The target is a bacterial cysteine-rich protein of the CPCC family. The binder, a nanobody, engages a site made of short strands, adjoining loops and a helical stretch.

Target: MGSGRRRRRGRRVSCPCCRHRTLAKRGDYVICPVCFWEDDGSDDLDRVGGPNGDLTLAQARRNYAALGACEEEFRHAVREPHPAERRGTWTRLDQ

Starting nanobody: EVQLVESGGGLVQPGGSLRLSCAASDYTSSIYRMGWYRQAPGKGREFVAAINRRGSTSYADSVKGRFTISRDNSKNTVYLQMNSLRAEDTAVYYCAAYGLIPDELKYWGQGTQVTVSS

Predicted starting complex, target first:
């Protein structure tokens, strides 16, 4: 019987925008498939001028909460998190 | 579905200029942004510049004032004009395109080498 496992679930880290565990590591310029935020490793809420243009992380978080994506333009390009990706805000260690 | 081909890299002296090009095959309305990234030997990948369909641009702080991203309005092609090149600009430069298809959010080219050396 083959293993069938495709990835190590415990090695995923949280996207700074949606907080779901969608990233292999921080700072790789990967676009989060759940919210469309491109992670350059910054946690600065007010930074502009990176790969996300003039969209700040603070605004991206508010947009995700309201729209399900970091900007309205991307609502139909993102997906719901897989069960293994669930938002890290419910872990006791992250509170 | 989308293939990106970079060109224009090469060897140049400090203070010199190069212009990189990136052509996207089968460009569709699903591509909303294109950009440039670079990776020096032994270092992580770094954002350089991006331009969206509306022409809005963004730049890494390390290249502002020296590099200019642009696009041809009638083509699936973006350019990176690199002026006042420095040794620390030496890297493989990768073109990227940002798609709007679920799970296929970003496409990468194969890279073009830029070497700044005296």
């Amino acid at each position: 019987m083959g293993s069938g496992r495709r990835r190590r679930r415990g090695r995923r880290v949280s996207c700074p925008c949606c907080r779901h565990r969608t990233l292999a590591k921080r700072g790789d310029y990967v676009i989060c498939p759940v919210c469309f935020w491109e992670d350059d490793g910054s946690d600065d809420l007010d930074r502009v001028g990176g790969p996300n243009g003039d969209l700040t992380l603070a605004q991206a978080r508010r947009n995700y909460a309201a729209l399900g994506a970091c900007e309205e333009e991307f609502r139909h390009a993102v997906r719901e998190p897989h069960p293994a990706e669930r938002r890290g805000t419910w872990t006791r260690l992250d509170q | 579905e989308v293939q990106l081909v970079e060109s224009g890299g090469g060897l140049v002296q400090p203070g010199g200029s190069l212009r990189l090009s990136c052509a996207a095959s089968d460009y569709t309305s699903s591509i909303y942004r294109m950009g440039w990234y670079r990776q020096a030997p032994g270092k992580g990948r770094e954002f350089v510049a991006a331009i969206n369909r509306r022409g809005s641009t963004s730049y890494a702080d390390s290249v502002k004032g020296r590099f200019t991203i642009s696009r041809d309005n009638s083509k699936n092609t973006v350019y990176l004009q690199m002026n006042s090149l420095r040794a620390e600009d030496t890297a493989v430069y990768y073109c990227a395109a940002y798609g709007l298809i679920p799970d296929e959010l970003k496409y990468w080219g194969q890279g073009t080498q830029v070497t700044v050396s005296s």

All structures and binding outcomes here are computed, not measured. Numbering is sequential along each chain, not by an antibody scheme. Residues belong to the binder unless marked as the target's. Each candidate is compared with its parent, the best design so far.

## Candidate 1: Y32R/G99S

Y32 in CDR1 rests against target F36 and F74, while G99 in CDR3 grazes target F36. The predicted verdict is a loss. R32 holds no steady contact and S99 adds nothing, suggesting that a charged side chain poorly replaces a ring on this aromatic patch.

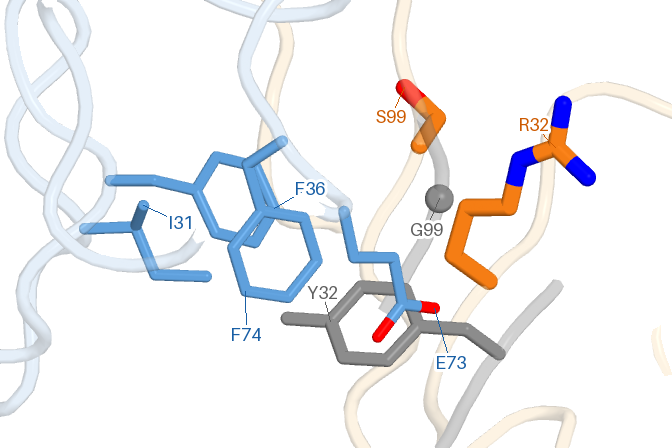
Y32R/G99S near target F36 and F74, with old side chains gray, new ones orange and target residues blue. Only one of the repeated predictions is pictured each time, with dashes for its possible hydrogen bonds; a bond that most other predictions lack is treated as absent in the text.

## Candidate 2: Y32W/G99E

The same two positions beside target F36 change. Relative to the parent, this is a poorer binder in the model. W32 reaches only target F74, and Y98 loses its hydrogen bond to target E38. Either the larger ring or the added charge may be responsible.

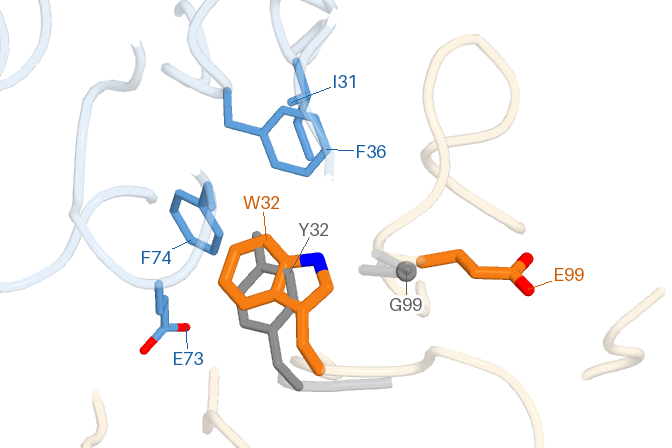
Y32W/G99E near target F36 and F74.

## Candidate 3: L100V/K106R

In CDR3, L100 contacts target A77, and K106 bonds to the target's Y29 backbone and E38 carboxylate. Predicted binding is far looser. No reliable pose emerges. Arginine keeps the charge, so its shape or valine's shorter reach may matter.

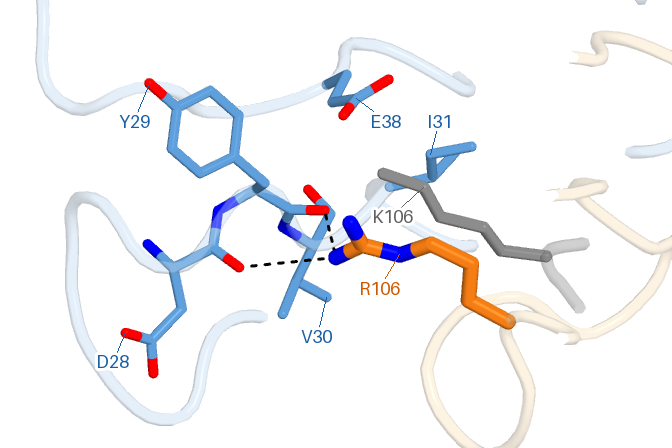
K106R near target Y29 and E38.

## Candidate 4: Y32F/R33V

Y32 lies on target F36 and F74, and its neighbour R33 hydrogen-bonds to the target's P51 backbone. Introducing these swaps is expected to lower binding sharply. The binder's placement becomes uncertain, leaving the cause unresolved.

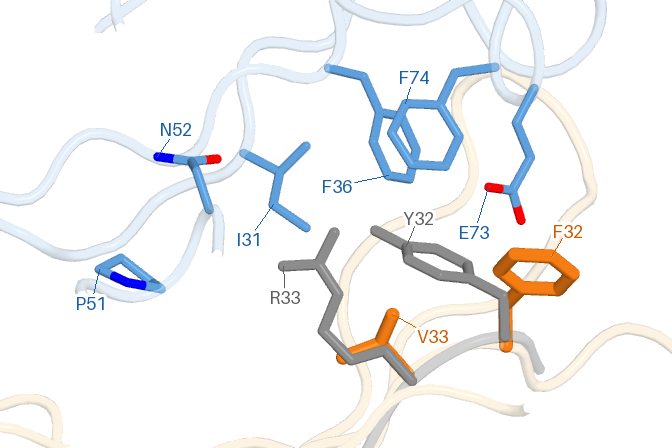
Y32F/R33V laid onto the parent's pose, near target F36, P51 and F74.

## Candidate 5: P102I/L105I

In CDR3, P102 has no lasting contact, whereas L105 sits against target I31 and P33. The computed result is a large loss, with no dependable pose. Removing proline may loosen the loop, or isoleucine's branching may fit poorly at 105.

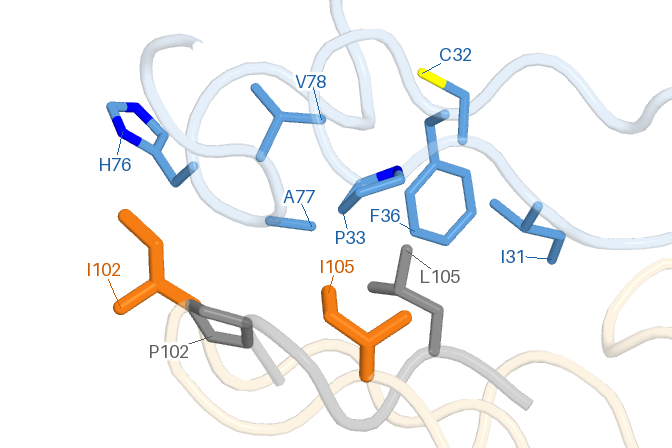
P102I/L105I near target I31, P33 and A77.

## Candidate 6: Y32L/Y98H

Y32 covers target F36 and F74. Y98 in CDR3 touches target I31 and hydrogen-bonds to target E38. The candidate is modelled as roughly equivalent to the parent, which stays. L32 retains target F36, H98 meets target I31 and F36, and P102 gains target R79. New packing may offset the lost bond.

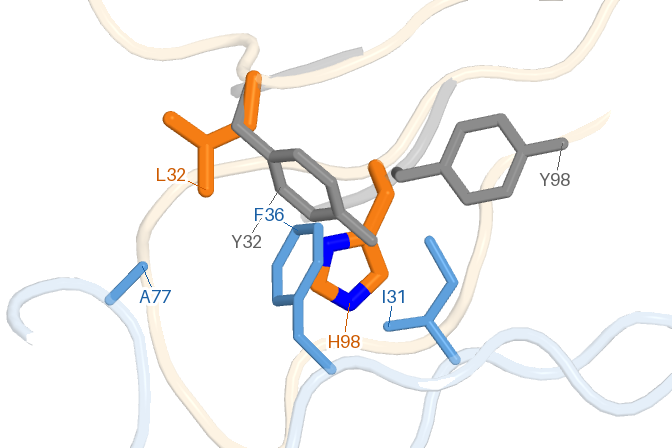
Y32L/Y98H near target I31 and F36, with the old binder laid onto the new pose.

## Candidate 7: G99F/K106I

G99 only brushes target F36, while K106 bonds to target Y29 and E38. Binding is predicted to be much weaker, and no pose is trustworthy. Isoleucine can make neither of lysine's side-chain bonds, a plausible cause, though F99 may contribute.

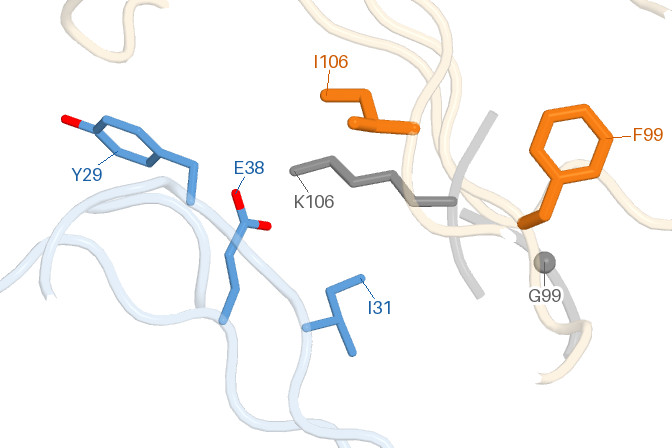
G99F/K106I near target Y29, I31 and E38.

## Candidate 8: S58L/L100I

S58 in CDR2 hydrogen-bonds to the target's G50 backbone, and L100 touches target A77. These swaps are expected to reduce binding greatly. The pose is unresolved. Leucine lacks the hydroxyl that suits this exposed backbone, although I100 could also fit badly.

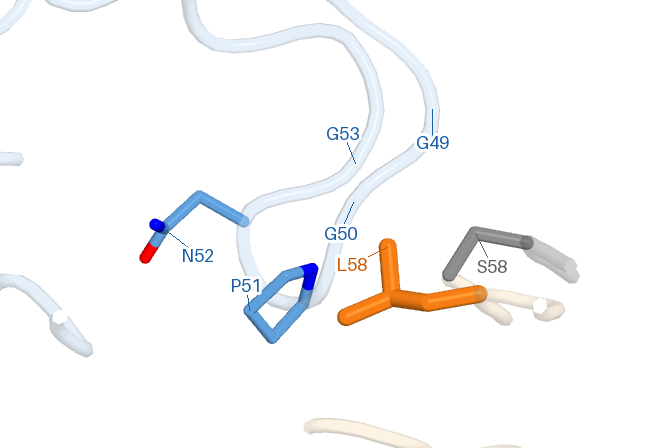
S58L beside the target's G49–G53 loop.

## Candidate 9: G99L/P102D

G99 skims target F36, and P102 has no steady partner. The predicted verdict is a gain, making this the parent. Neither new residue holds a target contact, but the backbones of CDR2 residues R53 and R54 now hydrogen-bond to target E73. R33 releases target P51, and Y98 and L105 shed some packing. The benefit appears indirect, perhaps through loop shape.

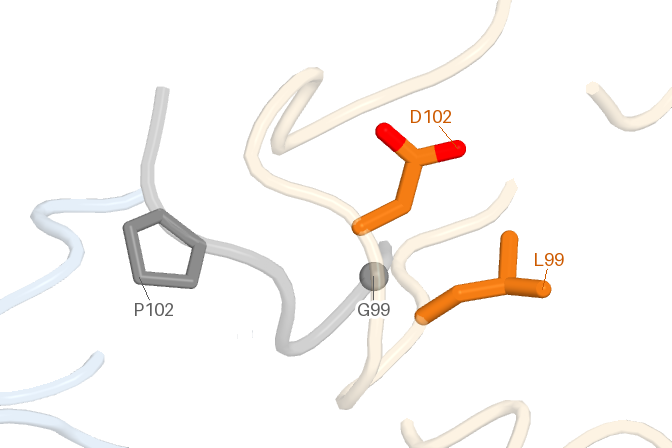
G99L/P102D, with the old binder laid onto the new pose and no target residue close enough to draw.

## Candidate 10: R33Y/R54S

R33 now touches target F36 and pairs with target E38, while R54 lies against target E73. The model makes this a far poorer binder, without a credible pose. Losing two positive charges near target glutamates may hurt, though the swaps cannot be separated.

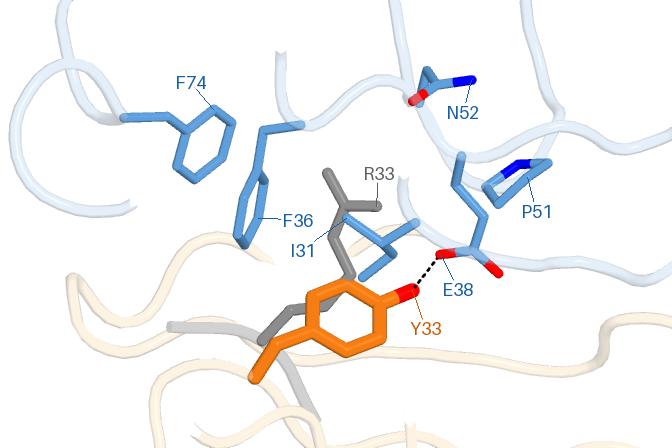
R33Y near target F36, E38 and P51.

## Candidate 11: N52H/L100F

N52 in CDR2 contacts target F74, and L100 contacts target A77. Predicted binding is looser. F100 adds target F36, but H52 merely brushes target P51, and both backbone bonds to target E73 disappear. The larger side chains may displace CDR2.

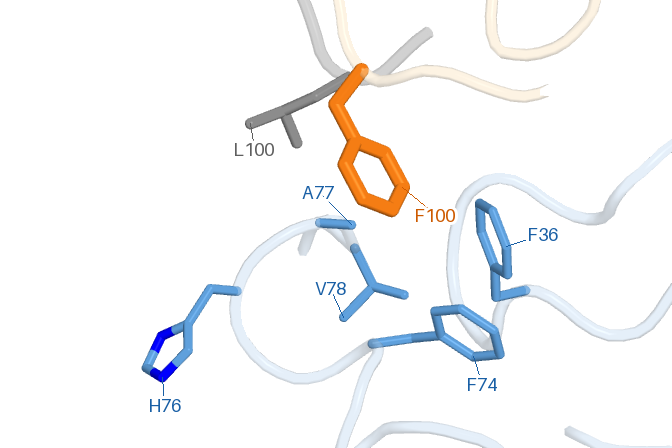
L100F near target F36, F74 and A77.

## Candidate 12: R33S/K106R

Both R33 and K106 form salt bridges with target E38. The swaps are expected to lower binding steeply, and no convincing pose forms. K106R has now appeared in two large losses, which implicates it without isolating it.

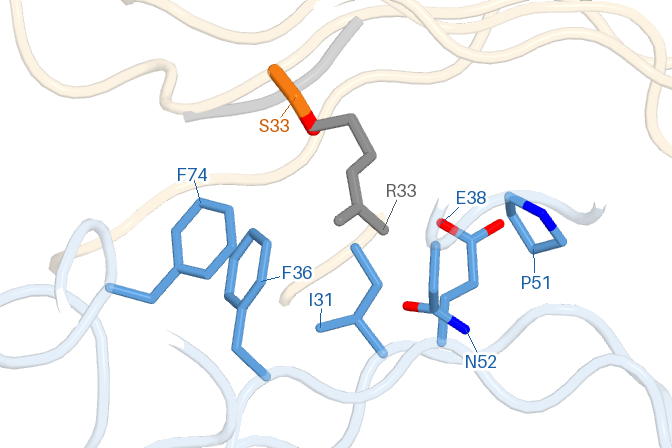
R33S laid onto the parent's pose, near target F36 and E38.

## Candidate 13: S58T/E104Y

S58 hydrogen-bonds to the target's P51 backbone in this parent, and E104 in CDR3 has no stable contact. The computed outcome is a large loss. The pose shifts, T58 trades the bond for packing against target G53, and Y104 finds no partner. R33 regains target P51, but the backbone bonds to target E73 go. Threonine's methyl may crowd the loop.

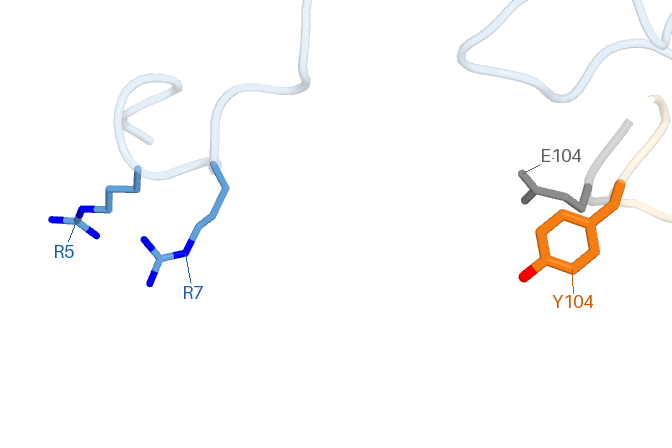
E104Y near target R5 and R7.

## Candidate 14: R54H/Y98R

R54 contacts target E73 and bonds to it through its backbone, while Y98 lies on target I31 and F36. This is predicted to be a better binder and becomes the parent. In a shifted pose, H54 hydrogen-bonds to target E73, and R53 forms a salt bridge with it. R98 touches target I31 and F74 and bonds to the target's F36 backbone. These polar contacts plausibly outweigh the packing lost at target A77.

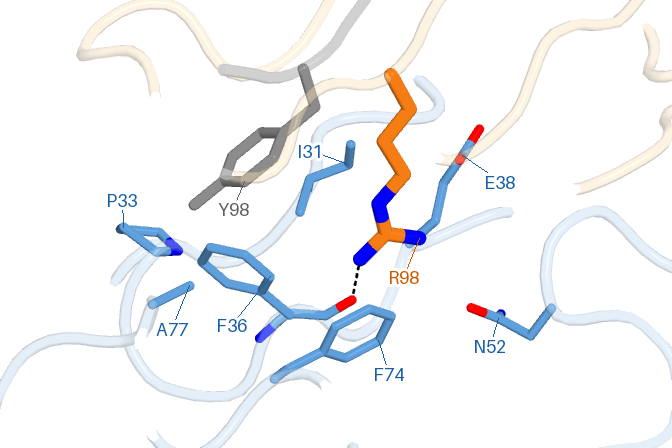
Y98R near target I31, F36, E38 and F74.

## Candidate 15: R33A/I101S

R33 again hydrogen-bonds to the target's P51 backbone, and I101 in CDR3 has no steady contact. Modelled binding is tighter, so both swaps carry forward. A33 makes no lasting contact and S101 grazes target A77. L100 recovers target A77, while R98 leaves target F74. Smaller side chains may let CDR3 settle, but the contacts do not clearly explain the gain.

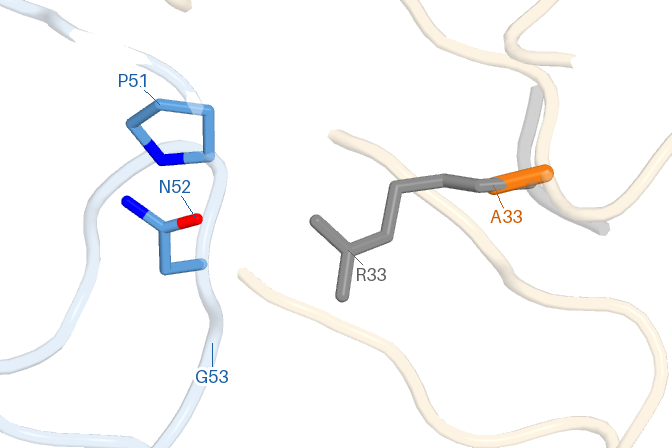
R33A near target P51, N52 and G53.

## Candidate 16: R98T/S101N

R98 touches target I31, bonds to the target's F36 backbone and pairs with target E38. S101 brushes target A77. Introducing these swaps is expected to cut binding heavily, and the pose is uncertain. Threonine is probably too short to replace arginine's contacts.

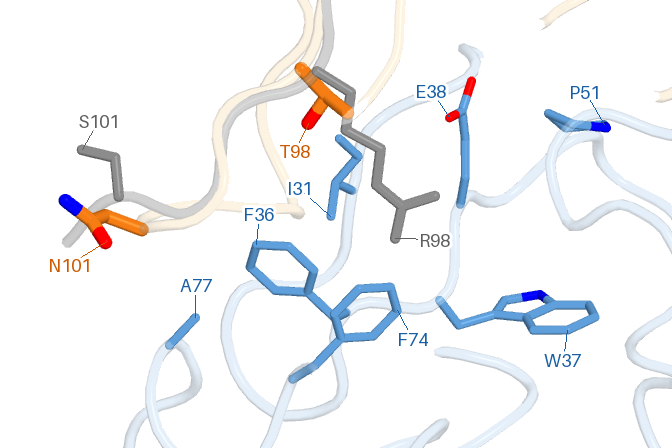
R98T/S101N laid onto the parent's pose, near target F36, E38 and A77.

## Candidate 17: L100A/L105I

L100 nestles against target F36, F74 and A77, and L105 against target I31, P33 and F36. The predicted verdict is a large loss, with no reliable placement. Shortening one leucine and reshaping the other likely disrupts the hydrophobic contact around target F36.

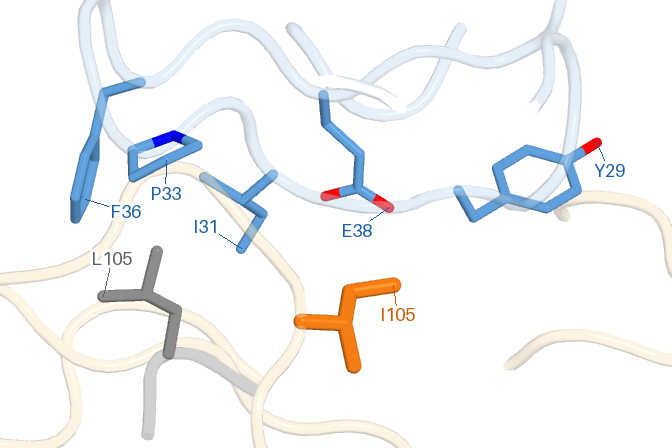
L105I laid onto the parent's pose, near target I31, P33 and F36.

## Candidate 18: S58P/L99P

S58 hydrogen-bonds to the target's G50 backbone, and L99 lightly touches target F36. The candidate is modelled as a much poorer binder. P58 only leans on target G53, P99 has no stable contact, and L100 loses target F36. Proline cannot donate serine's bond and may distort either loop.

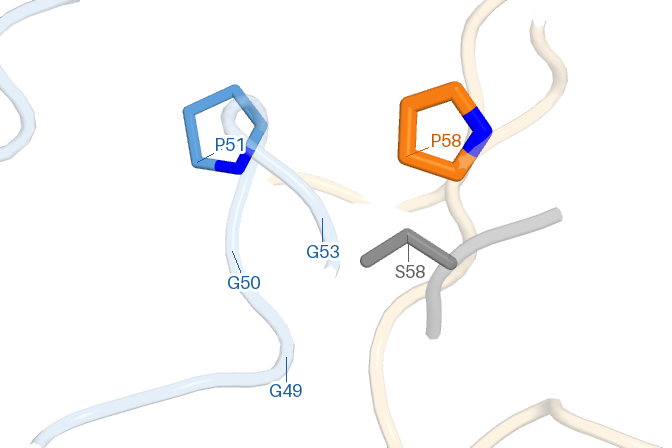
S58P near target G50, P51 and G53.

## The final design

Candidate 15 is the best overall, with a confident modelled interface and far better predicted binding than the start. It carries R33A/R54H/Y98R/G99L/I101S/P102D.

Final nanobody: EVQLVESGGGLVQPGGSLRLSCAASDYTSSIYAMGWYRQAPGKGREFVAAINRHGSTSYADSVKGRFTISRDNSKNTVYLQMNSLRAEDTAVYYCAARLLSDDELKYWGQGTQVTVSS

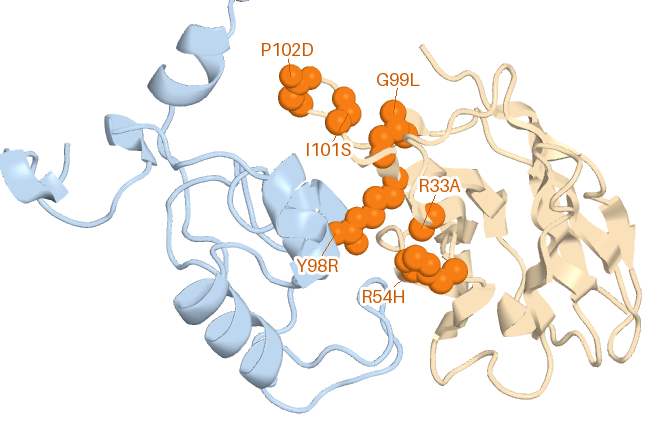
The final complex, with the target pale blue, the binder pale orange and changed side chains as orange spheres.

## What the target wants

Because every swap came in a pair, single-position preferences are inferences. The predictions favor leucines at 100 and 105 against the hydrophobic patch around target F36, with Y32 on target F74. They favor long, positive R98 and K106 at target E38, and R53 with a hydrogen-bonding H54 at target E73. Small, polar S58 suits the backbone of the target's glycine-rich loop. Framework Y37, F47 and W108 gather around target Y29, though none was varied.

Arginine is dispensable at 33 in the final setting, and positions with little direct contact may help by shaping CDR3. The predictions disfavor pairs that replace S58, L100, L105 or K106, even with similar residues, or that put arginine or tryptophan at 32.